# Nanobody substitutions against the phage lytic protein Rz1

The target is Rz1, a lytic protein from a bacteriophage of Pasteurellaceae, possibly only one domain of it: MLLSGCSTKTETEYHLPPSIYLIPCPQTAFSGSTYGEAIIYLRVVQKEREICAGRLSGVIEWSKSNGNAL

The starting binder is a 121-residue nanobody: QVQLQESGGGLVQAGGSLRLSCAASGRTDDIFAMGWFRQAPGKEREFVAAITIILGNTNYADSVKGRFTISRDNAKNTVYLQMNSLKPEDTAVYYCAAESPSPGSPPIYYWGQGTQVTVSS

Computed backbone of the complex, before any changes:
Amino acid sequence: MLLSGCSTKTETEYHLPPSIYLIPCPQTAFSGSTYGEAIIYLRVVQKEREICAGRLSGVIEWSKSNGNAL
Amino acid sequence: QVQLQESGGGLVQAGGSLRLSCAASGRTDDIFAMGWFRQAPGKEREFVAAITIILGNTNYADSVKGRFTISRDNAKNTVYLQMNSLKPEDTAVYYCAAESPSPGSPPIYYWGQGTQVTVSS
Repeated sequence: MLLSGCSTKTETEYHLPPSIYLIPCPQTAFSGSTYGEAIIYLRVVQKEREICAGRLSGVIEWSKSNGNAL
Repeated sequence: QVQLQESGGGLVQAGGSLRLSCAASGRTDDIFAMGWFRQAPGKEREFVAAITIILGNTNYADSVKGRFTISRDNAKNTVYLQMNSLKPEDTAVYYCAAESPSPGSPPIYYWGQGTQVTVSS
């Protein structure tokens, strides 16, 4: 019930995933011009992708624990 | 294994400022991001701010944007949270967190012991 005083949050989204997984994923753009800069950039974006996929995995695992299949 | 040590908590009047520090030690080379969470009595731990270690990208909870600033000193493996315009609502235990990737799994998170911040009206 959206009108309940006990549920005075803005919406009824009362069961959210842990907030640690909801931090926006970075998407760093390349701004360099050298081969060395491209290699550094590659390693940065590989880590960004790993973290983002990991956060999504956390949300998926959370969803299975809180999921209800009818 | 990563250890985190917070410092800088305390009692401050509303409108005041406080700076938290979190030093990381141990195997810190895989840390992707560090940040701060807080937990007030009877409430869930909530995100406050985070910074990525290599590029310094920052994220803030809406409730602290414009008042709190996260920064890093990579030479010291330390992050800072500058808290300005403090409100009684900011009263909580503040926890430092570090995030490392874990391929195929959710990230690994390391937590400090927490430091109390109390804002009196």

The modelled site has two main parts. Target I20, Y21, I23, P24 and P26 form a hydrophobic stretch running from helix into loop, while a helical face from V44 to G58 presents I51 among charged residues. The nanobody meets them with its three CDR loops and framework aromatics. Numbering is sequential along each chain rather than by an antibody scheme.

All structures and binding effects here are calculated, and only experiments could confirm them. Each step modifies the baseline, meaning the best design so far.

## Step 1: T52→V

In CDR2, T52→V is predicted to be very harmful. The threonine only grazes target P26, yet with valine no reliable complex emerges. The two are similar in shape, so the hydroxyl may matter, perhaps by supporting the loop.

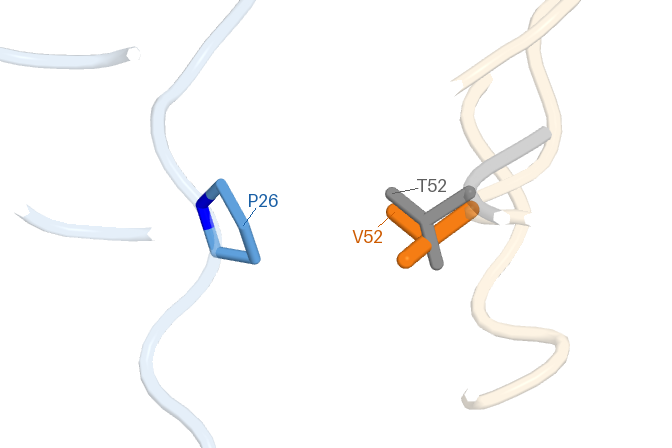
T52→V near target P26, with the old side chain gray, the new one orange and target residues blue. Here and below, any dashes link polar atoms that lie close in one sampled model; the text goes by what most predictions agree on, which may be fewer bonds.

## Step 2: F32→M

The CDR1 substitution F32→M is predicted to be harmful. The phenylalanine lies against target P26, K47, E48 and I51, bridging both parts of the site. Methionine gives no dependable pose, suggesting that a flexible chain replaces this broad ring poorly.

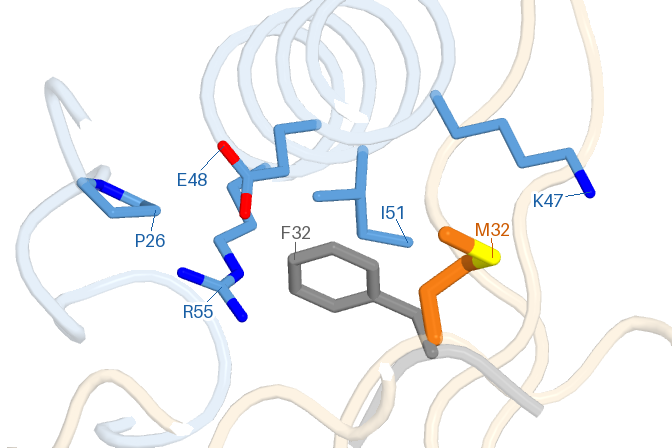
F32→M with target P26, K47, E48, I51 and R55.

## Step 3: Y109→R

The prediction for Y109→R, in CDR3, is strongly harmful. Tyrosine covers target I20 and Y21, whereas the arginine variant cannot be placed with confidence. A charged group probably suits this hydrophobic patch badly.

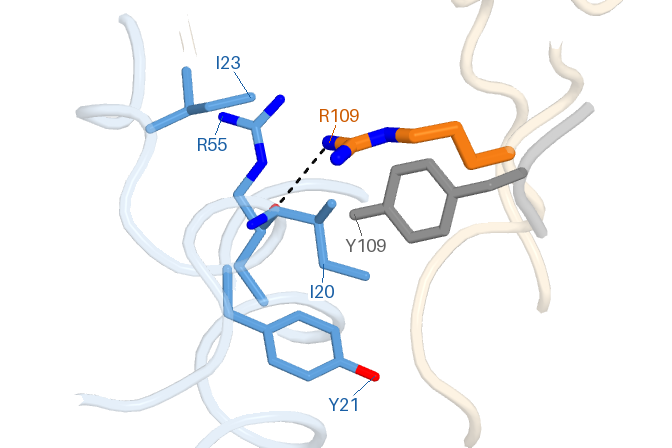
Y109→R with target I20, Y21, I23 and R55.

## Step 4: S100→L

S100→L, also in CDR3, is predicted to be helpful and enters the baseline. Serine and leucine both merely brush target I51, so the contacts do not explain the gain.

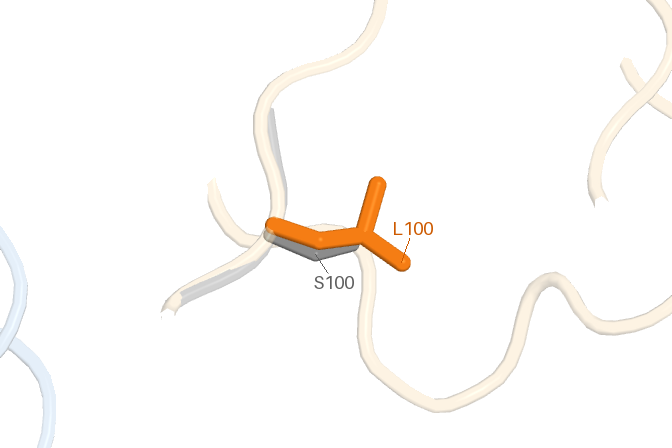
S100→L, with no target residue close enough to be drawn.

## Step 5: L100→W

Enlarging that residue with L100→W is predicted to be harmful. Even the faint contact with target I51 disappears, so the extra bulk adds nothing to the interface. Leucine stays.

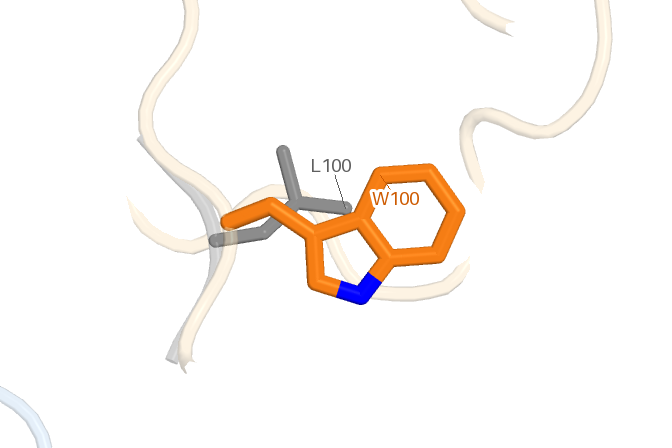
L100→W, with no target residue near enough to be shown.

## Step 6: Y109→F

Y109→F comes out as harmful in the prediction. The ring keeps target I20 but loses Y21, and a backbone hydrogen bond between binder F47 and target S19 also goes. The tyrosine hydroxyl may help seat the ring against both residues.

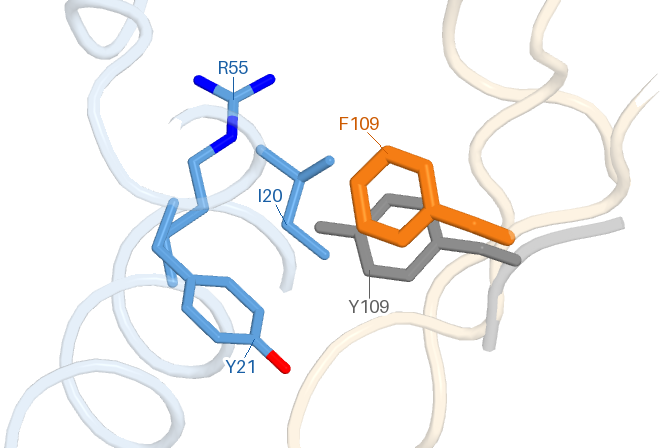
Y109→F with target I20, Y21 and R55.

## Step 7: Y109→T

A harmful effect is predicted for Y109→T. No convincing pose forms. Threonine offers a hydroxyl, but is presumably too short to span target I20 and Y21 as tyrosine does.

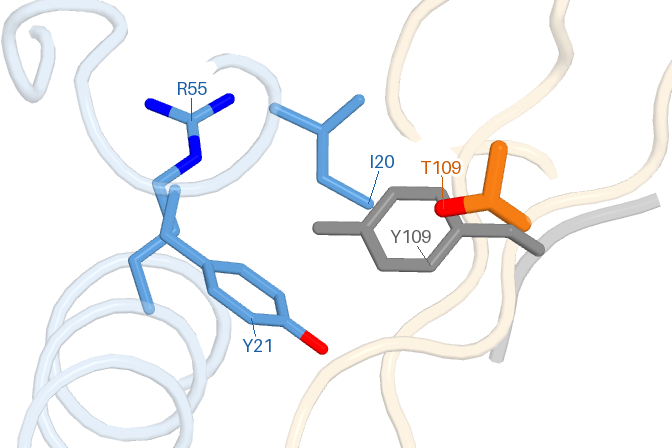
Y109→T beside target I20, Y21 and R55.

## Step 8: A50→W

In CDR2, A50→W is predicted to be very helpful and is carried forward. Alanine hardly reaches target I23, while tryptophan packs against both I20 and I23. The indole probably fills spare room over this hydrophobic surface. The bond between binder F47 and target S19 is lost here too, so it appears dispensable.

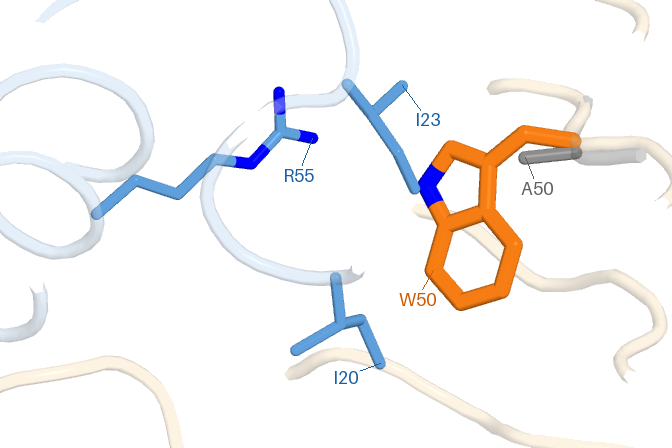
A50→W with target I20, I23 and R55.

## Step 9: D30→S, L55→G, S102→N and P103→R

Together, D30→S, L55→G, S102→N and P103→R are predicted to be helpful, and all four join the baseline. Position 30 in CDR1 makes no lasting contact either way, and position 102 in CDR3 still only skims target E50. Glycine 55 in CDR2 gives up leucine's packing on target T28 and V44. R103, where proline scarcely met target E50, forms a backbone hydrogen bond with it.

Elsewhere, binder T52 and N57 settle onto target P26, and binder G104 gains a backbone hydrogen bond with target S57. Both loops may fit more closely, but no single substitution can take the credit.

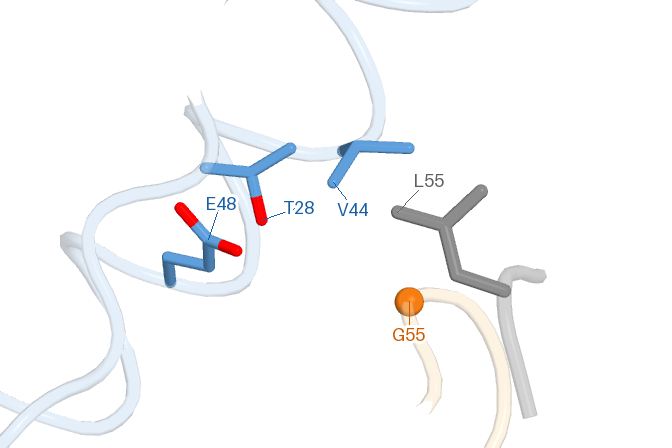
L55→G with target T28, V44 and E48.

## Step 10: F32→I

F32→I is predicted to be harmful. Of the ring's partners, isoleucine retains only target I51. Binder T52 and I54 gain contacts on the helix, but E99 and P101 leave target I51, and R103 loses its bond to target E50. The ring therefore seems to help position CDR3 as well.

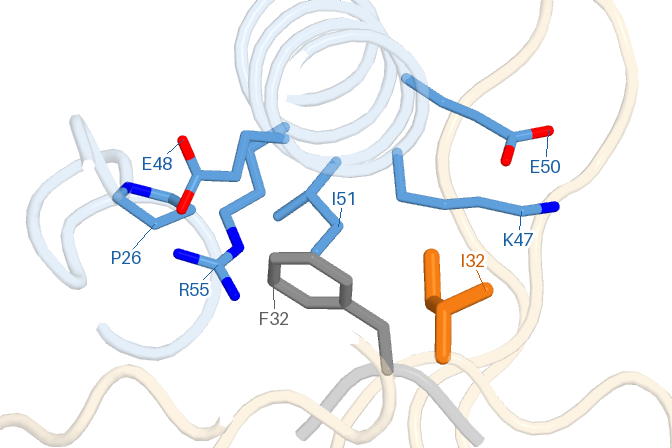
F32→I with target P26, K47, E48, E50, I51 and R55.

## Step 11: Y109→L

With Y109→L, the predicted effect is harmful. Leucine holds target I20 but not Y21. Binder E99 picks up target I20 and P107 picks up Y21, while framework W111 loses I20. This reshuffling apparently does not make up for the tyrosine.

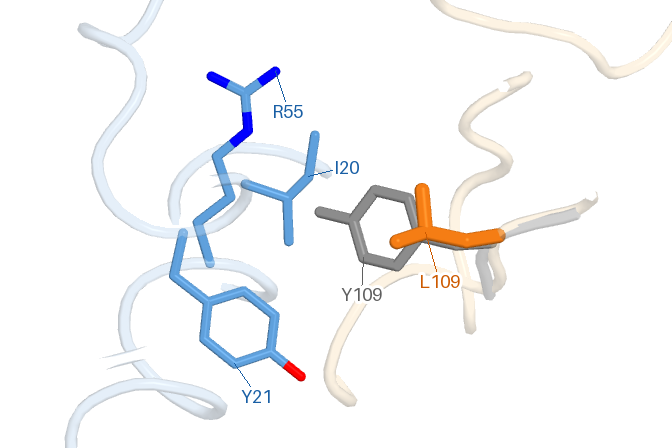
Y109→L with target I20, Y21 and R55.

## Step 12: E99→A

E99→A, in CDR3, is predicted to be severely harmful. Glutamate packs on target I51 and forms a salt bridge with target R55. Alanine has neither the charge nor the reach, and the complex no longer models reliably, suggesting that E99 is an anchor.

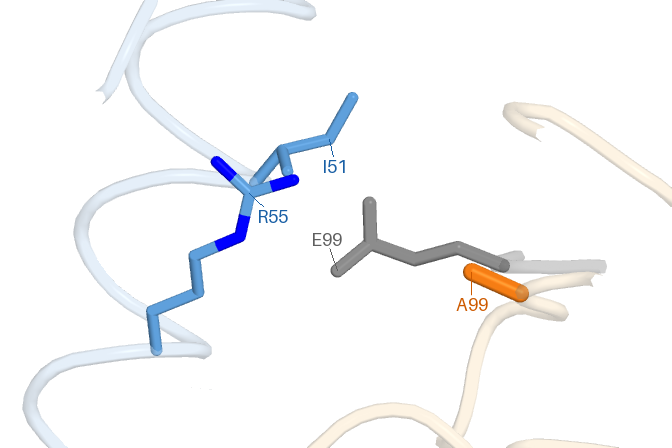
E99→A with target I51 and R55.

## Step 13: N59→G, L100→Y, P107→V and Y109→F

The combination of N59→G, L100→Y, P107→V and Y109→F is predicted to be very harmful. Glycine 59 in CDR2 abandons target I23 and P24, and Y100 remains marginal to target I51. V107 keeps proline's contacts with target I51, G54 and R55, adding Y21 and a backbone-to-backbone hydrogen bond with G54. F109 trades target Y21 for I23.

Binder F37 and R45 gain target S19, and I54 gains target V44, but W50 slips off target I20. The new contacts evidently do not compensate, though the blame cannot be assigned to one substitution.

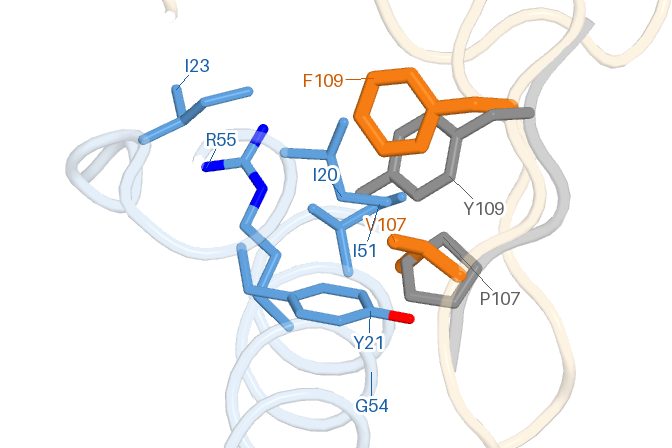
P107→V and Y109→F with target I20, Y21, I23, I51, G54 and R55.

## Step 14: F32→N, I54→F, S105→Y and Y109→I

As a group, F32→N, I54→F, S105→Y and Y109→I are predicted to be harmless, though no improvement, so the baseline stands. The pose shifts. N32 keeps only target I51 of the ring's partners and hydrogen-bonds to target E50. F54 in CDR2 spreads over target R43, V44 and K47, where isoleucine just grazed V44. Position 105 still only brushes target G54 and S57, and I109 holds target I20 alone.

Binder T52 gains target I51 and P107 gains target Y21, while E99, P101 and R103 lose the same contacts as in step 10. The new ring at 54 may offset those removed at 32 and 109, but it is not tested alone.

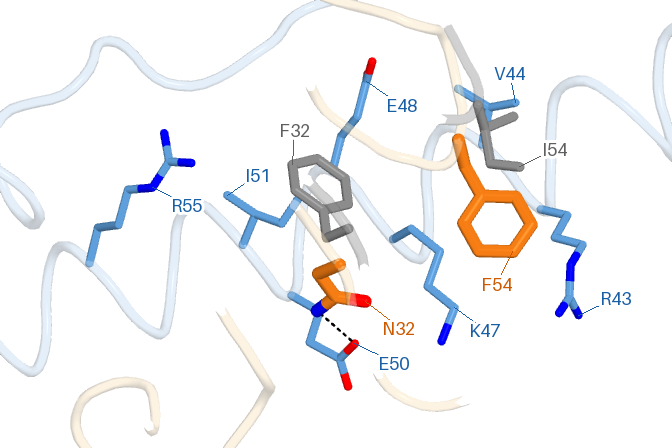
F32→N and I54→F with target R43, V44, K47, E48, E50 and I51.

## Step 15: F32→L, L100→T, S105→R and Y109→K

Combining F32→L, L100→T, S105→R and Y109→K is predicted to be harmful. The pose shifts, with L32 on target E50 and I51 and away from P26, K47 and E48. T100 loses leucine's faint contact, K109 keeps only target I20, and R105 gains a backbone hydrogen bond with target S57.

Binder T52 and I54 move onto the helix, and the same E99, P101 and R103 contacts vanish. This recurring pattern plausibly follows from losing F32, although the four effects cannot be separated.

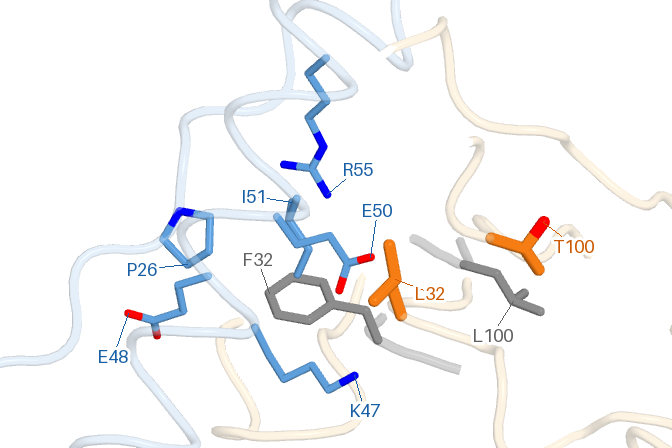
F32→L and L100→T with target P26, K47, E48, E50, I51 and R55.

## Step 16: T52→S

T52→S is predicted to be harmless but brings no gain, so threonine stays. Packing on target P26 fades to a light touch, while binder I54 gains target V44. Tolerance of serine but not valine fits a role for the hydroxyl, although the two are tested on different baselines.

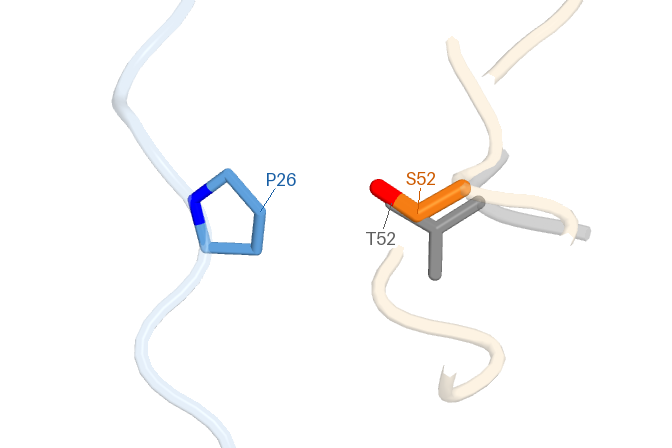
T52→S near target P26.

## What this target wants from a binder

The best design is the baseline from step 9, carrying D30→S, A50→W, L55→G, S100→L, S102→N and P103→R. It has a confidently modelled interface and is predicted to be far better than the start.

Its sequence is: QVQLQESGGGLVQAGGSLRLSCAASGRTDSIFAMGWFRQAPGKEREFVAWITIIGGNTNYADSVKGRFTISRDNAKNTVYLQMNSLKPEDTAVYYCAAELPNRGSPPIYYWGQGTQVTVSS

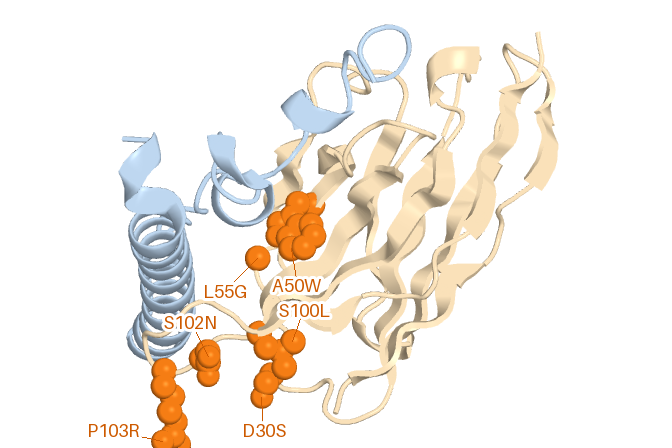
The whole final complex, with the target pale blue, the binder pale orange and side chains that differ from the start as orange spheres.

The predictions favor aromatic cover for the target's hydrophobic stretch: binder W50 over I20 and I23, and Y109 over I20 and Y21, supported by framework F37, F47 and W111. Binder N59 rests on target I23 and P24, while N57 and T52 meet target P26. Position 52 appears to need a small side chain with a hydroxyl.

On the helical face, they favor binder F32 bridging target P26 and I51, and an acidic residue at 99 paired with target R55. Binder P101, P106 and P107 supply close packing, and R103 and G104 add backbone hydrogen bonds. Leucine is the preferred residue tested at 100, for reasons the contacts leave open. Framework E44 sits near the like-charged target E13, a possible repulsion that remains untested.

The predictions argue against alanine at 99, valine at 52, tryptophan at 100, and replacing F32 or Y109 in isolation. Those two rings are exchanged without predicted cost only in a combination that also brings in F54 and Y105 and shifts the pose.